User: The target is a DUF4440 domain-containing protein from Pseudomonas oryzihabitans: MHPEQEIAQHIRELERQRYEAMVEGDCDTFRRLADPRLLYIHTNGLVDTLESYLEKLRSGYYVYHSIDHPIEHLEIDSLWAFVVGEMNCAMSVNGHAKTHHNRAAATWIHANGEWKLRSYQATPLK

The starting nanobody, numbered sequentially, is: QVQLQESGGGLVQAGGSLRLSCAASGSDFIVNWMGWYRQAPGKEREFVAGINSGGIKSYADSVKGRFTISRDNDTVYLQMNSLKPEDTAVYYCAAKVSSLADPDSQRTYWGQGTQVTVSS

Co-folded model of the target and the binder:
Amino acid sequence: MHPEQEIAQHIRELERQRYEAMVEGDCDTFRRLADPRLLYIHTNGLVDTLESYLEKLRSGYYVYHSIDHPIEHLEIDSLWAFVVGEMNCAMSVNGHAKTHHNRAAATWIHANGEWKLRSYQATPLK
Amino acid sequence: QVQLQESGGGLVQAGGSLRLSCAASGSDFIVNWMGWYRQAPGKEREFVAGINSGGIKSYADSVKGRFTISRDNDTVYLQMNSLKPEDTAVYYCAAKVSSLADPDSQRTYWGQGTQVTVSS
Repeated sequence: MHPEQEIAQHIRELERQRYEAMVEGDCDTFRRLADPRLLYIHTNGLVDTLESYLEKLRSGYYVYHSIDHPIEHLEIDSLWAFVVGEMNCAMSVNGHAKTHHNRAAATWIHANGEWKLRSYQATPLK
Repeated sequence: QVQLQESGGGLVQAGGSLRLSCAASGSDFIVNWMGWYRQAPGKEREFVAGINSGGIKSYADSVKGRFTISRDNDTVYLQMNSLKPEDTAVYYCAAKVSSLADPDSQRTYWGQGTQVTVSS
């Protein structure tokens, strides 16, 4: 397997693990997968840091009930990966049940032998 | 580890009521969120109702006004009124639980499920 194919497979697995952590509310796994400088940009323009996102996940302010997250584009470099796909979810935000259909962009960075989620942004689809 | 014990399912006629309960047990844990999901034959599991540690309640649109979730310590209840045949499903309790020592240890635990059957 070529090195780019190995990195691509790894990024697909990290994306799966990250979304699974969101549905489970698994803050340990999400923190392990994320860079401490993470900026998580929501469809309404609100920006969570890693710590503010995890507090909302831990407290049940964000509760993800299901997430479908097909990847549409995956660009690989030795130092970064850029992932674009859909993020279609059922969730509750502060008790309000919602369904979202989004295009999502995620940037992973490679440092010290590890890949970490550095940024995430979602844009609503109609 | 944490264990969830569900009870309260059964057979009821349309228009009737049932009350489900789910108790979390174990040692040295905090329950941050509890909720109910359901799965009908041949369908995906879907969210029904949830309640966080601050008492904020959430309901799927299909059950608003008919179902009420409540919580007493580590036990969650689902009061299901005005039941319809389309409410027939296996109902699963879920809890998001962390250890007292590590708030980031949160995991989702699932009950075994309890059958609710609503006959017309």

How does it sit?

Reply: Its CDR3 lies along target residues Val23 to Asp28, forming salt bridges with the target's Asp26, Arg31 and Arg58. Framework Tyr37 and Phe47 rest against target His65, CDR1 Trp33 against target Val63, and CDR2 Ser58 hydrogen-bonds to target Ser92 and Gly95. All structures and outcomes here are computed, with no experiment to confirm them.

User: What does T108R do in CDR3?

Reply: It is predicted to improve binding greatly. Thr108 hydrogen-bonds to target Glu24. Arginine keeps a backbone bond there, adds a salt bridge and lies against target Val23, so length and positive charge probably suit this acidic spot. This becomes the working design.

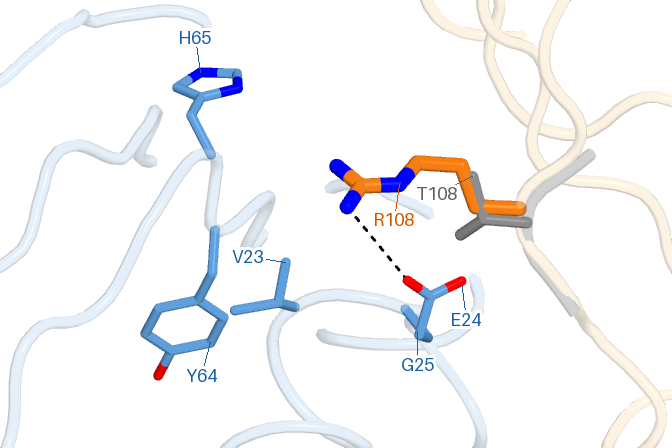
T108R near target Val23 and Glu24, with the old side chain gray, the new orange and the target blue. Each close-up shows one of several predicted models, with close polar atoms joined by dashes; the text counts only contacts that most of the models share.

User: And S58K, D104E and S105R together?

Reply: The calculation strongly disfavors them, and no reliable pose emerges. Binder Ser58's hydrogen bonds and Asp104's salt bridges to target Arg31 and Arg58 are at stake, but no single change can be blamed.

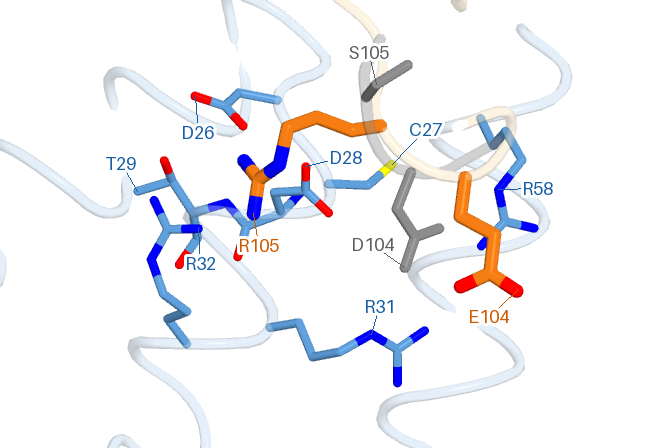
D104E and S105R overlaid on the earlier pose, near target Asp28, Arg31 and Arg58.

User: What about N52R, P103A, D104G and R107F?

Reply: This variant is a much poorer predicted binder, with uncertain placement. It removes the charges that pair binder Asp104 with the target's arginines and binder Arg107 with target Asp26, which may contribute.

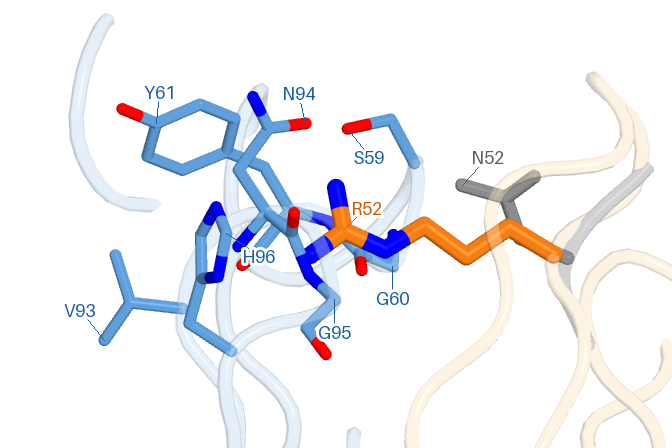
N52R overlaid on the earlier pose, near target Ser59, Gly60 and Asn94.

User: How do W33F, I56V, S58D and R107P fare?

Reply: They are far inferior by the score, leaving no trustworthy model. The binder residues meeting target Val63, Ser92 and Asp26 all change at once, so their effects cannot be separated.

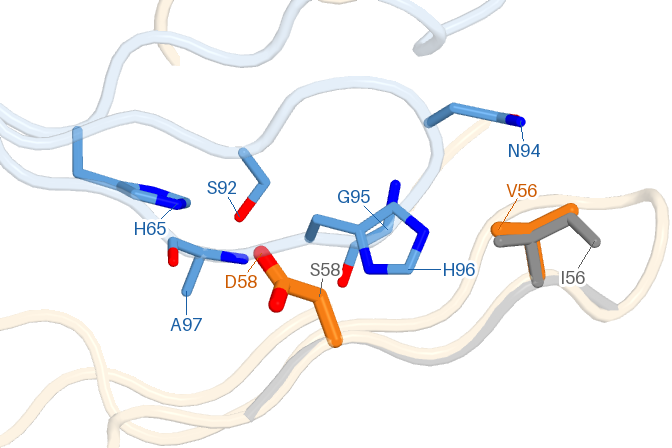
S58D and I56V overlaid on the earlier pose, near target Ser92 and Gly95.

User: What happens with Q106G?

Reply: The modelled interface deteriorates. CDR3 Gln106 hydrogen-bonds to the target backbone at Gly25 and Leu57 and leans on target Arg58. Glycine only grazes the target, and binder Lys96 loses its bond to target Val23. A side chain spanning this gap seems useful.

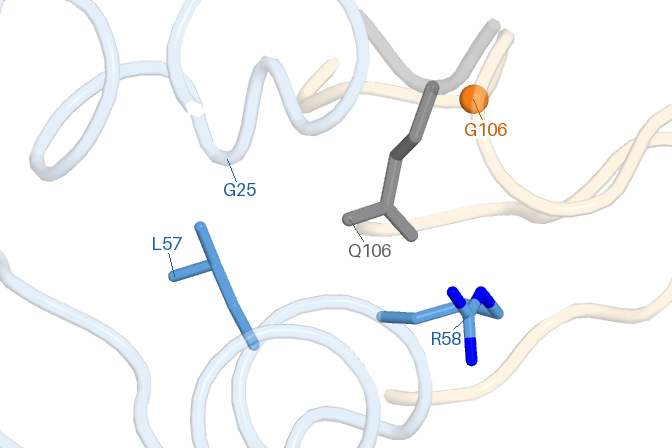
Q106G beside target Gly25, Leu57 and Arg58.

User: And N52I, K57P, Y59K and D102W?

Reply: They are predicted to impair binding severely, with no dependable pose. The original residues make only marginal contacts or, for binder Asp102, face the like charge of target Asp28, so lost contacts don't explain this.

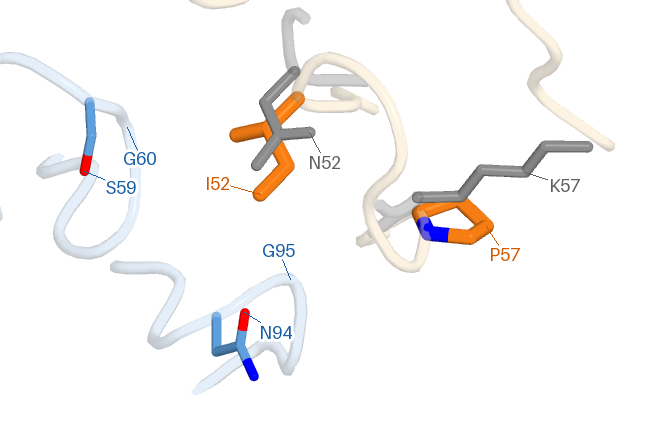
N52I and K57P near target Ser59, Gly60 and Gly95.

User: What about N32Q, N52S, S105P and R108Y?

Reply: This set is heavily disfavored by the calculation, and its placement is unresolved. Tyrosine cannot reproduce binder Arg108's salt bridge to target Glu24, though the other changes could also matter.

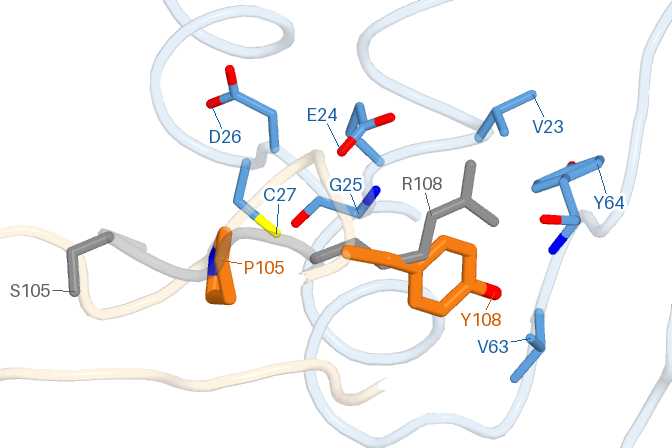
R108Y and S105P overlaid on the earlier pose, near target Glu24 and Asp26.

User: And R108H alone?

Reply: It makes a far poorer predicted binder, without a credible pose. Histidine is shorter and mostly neutral, so it probably cannot replace arginine against target Glu24. The working design keeps Arg108.

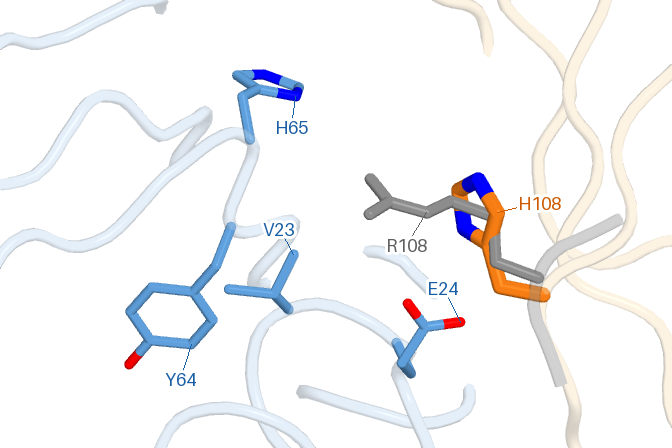
R108H near target Val23, Glu24 and His65.

User: What does N52T do in CDR2?

Reply: The modelled interface improves. Asn52 merely brushes target Ser59 and Gly60, whereas threonine settles against Gly60, perhaps because its compact branch fits the exposed backbone. Binder Arg108 loses contact with target Val23, but the change carries forward.

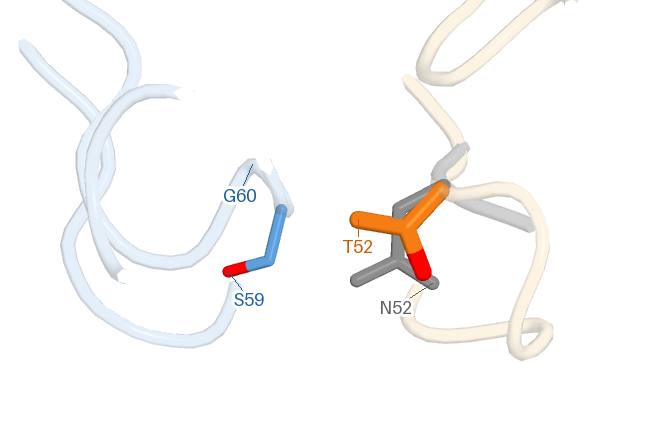
N52T beside target Ser59 and Gly60.

User: How about K57G, D104E and S105N?

Reply: The variant is much inferior by the score and has no reliable pose. Binder Lys57 and Ser105 contribute little contact. Glutamate keeps Asp104's charge but may be too long for its place by target Arg58, though that remains untested alone.

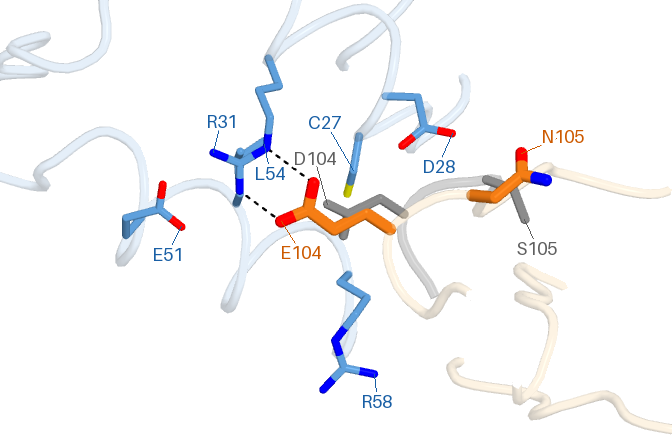
D104E and S105N near target Asp28, Arg31 and Arg58.

User: And S53G, D102N and Q106R?

Reply: The calculation favors them, and all join the working design. Binder Asn102 removes a like charge near target Asp28. Binder Arg106 trades glutamine's hydrogen bonds for one to the target's Arg58 backbone, lying against Gly25 and Arg58. Position 53 makes no steady contact. Elsewhere, binder Arg108 gains a bond to the target's His65 backbone, while the contacts of Thr52 with target Gly60 and Asp104 with target Arg31 lapse. No change earns individual credit.

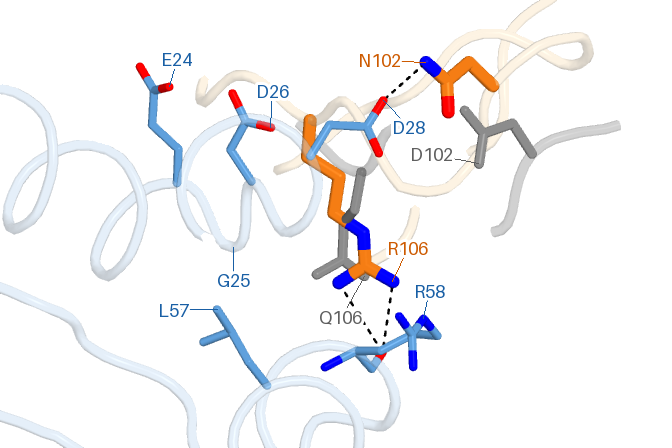
Q106R and D102N near target Gly25, Asp28 and Arg58.

User: What does D104S do?

Reply: It is predicted to impair binding. Serine keeps the backbone bonds to target Cys27 and Asp28 but loses the salt bridge to target Arg58 and the packing against Cys27. These apparently outweigh aspartate's repulsion from target Asp28, so Asp104 stays.

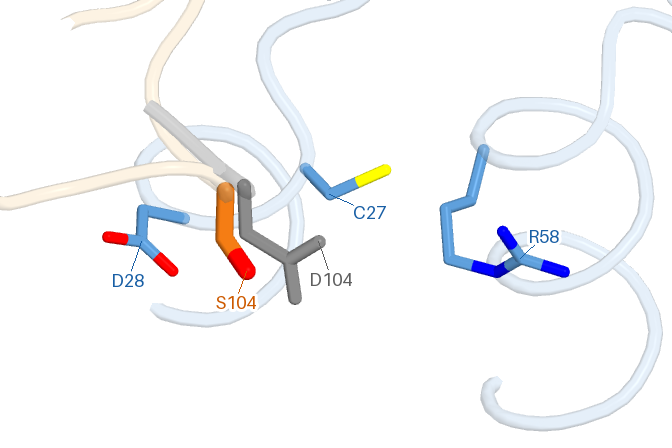
D104S beside target Cys27, Asp28 and Arg58.

User: And K57I?

Reply: The calculation is essentially indifferent. Either side chain at this CDR2 position scarcely reaches target Gly95, and the working design stands.

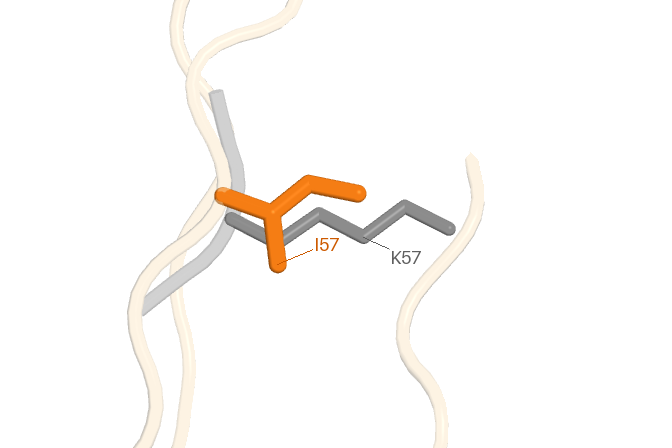
K57I, with no target residue close enough to draw.

User: What about W33D, K57I, L100P and S105K?

Reply: This is a better predicted binder, and all are kept. Binder Ser105 only rests on target Asp28; lysine adds a salt bridge to target Asp26 and a hydrogen bond to target Thr29. That plausibly helps, though it isn't isolated. Binder Asp33 largely gives up tryptophan's contact with target Val63, Ile57 stays peripheral, and Pro100 has no steady contact.

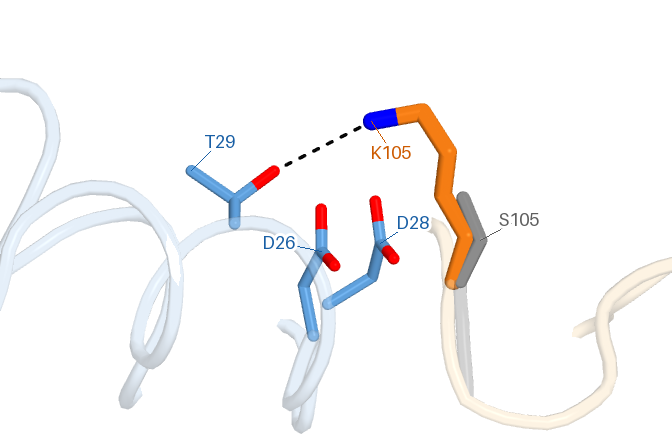
S105K beside target Asp26, Asp28 and Thr29.

User: And S58F?

Reply: The modelled interface deteriorates sharply. Phenylalanine packs against target Val63, His65, Ser92 and Gly95, but serine's hydrogen bonds vanish, as does binder Tyr37's bond to His65. Bulk apparently cannot replace these polar contacts.

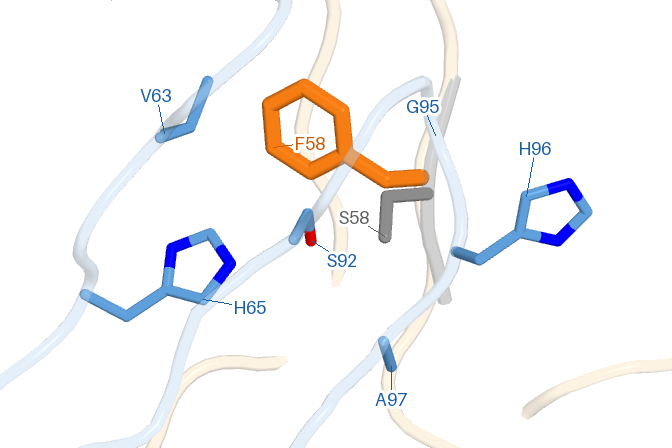
S58F among target Val63, His65, Ser92 and Gly95.

User: Which design is best overall?

Reply: The working design, far superior to the start by the score and confidently modelled, carries W33D, N52T, S53G, K57I, L100P, D102N, S105K, Q106R and T108R.

Its sequence is: QVQLQESGGGLVQAGGSLRLSCAASGSDFIVNDMGWYRQAPGKEREFVAGITGGGIISYADSVKGRFTISRDNDTVYLQMNSLKPEDTAVYYCAAKVSSPANPDKRRRYWGQGTQVTVSS

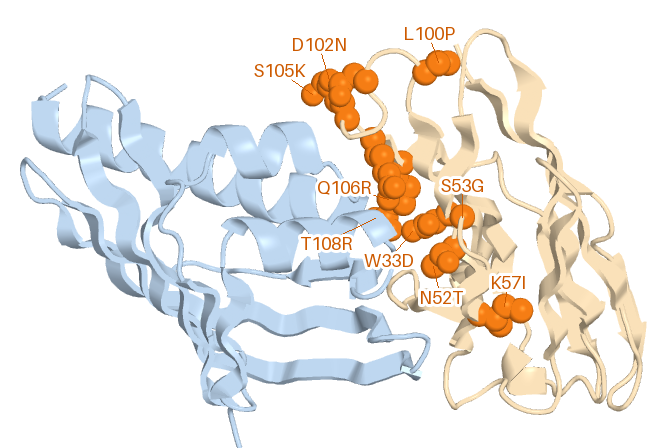
The final complex, target pale blue and binder pale orange, with changed side chains as orange spheres.

User: What does this target want from a binder?

Reply: The predictions favor a CDR3 that complements the target's charges: Asp104 against target Arg58, Lys105 by target Asp26, and a long polar residue at 106 bridging target Gly25 and Arg58. Arginine is preferred at 108, although its final contact is with the target's His65 backbone rather than Glu24. Binder Lys96 holds target Val23 and Glu24, aromatic Tyr37 and Phe47 cover target His65, and small, polar Ser58 bonds to target Ser92 and Gly95. Threonine is preferred over asparagine at binder position 52.

The predictions argue against phenylalanine at binder position 58, losing the aspartate at 104, glycine at 106 and histidine at 108.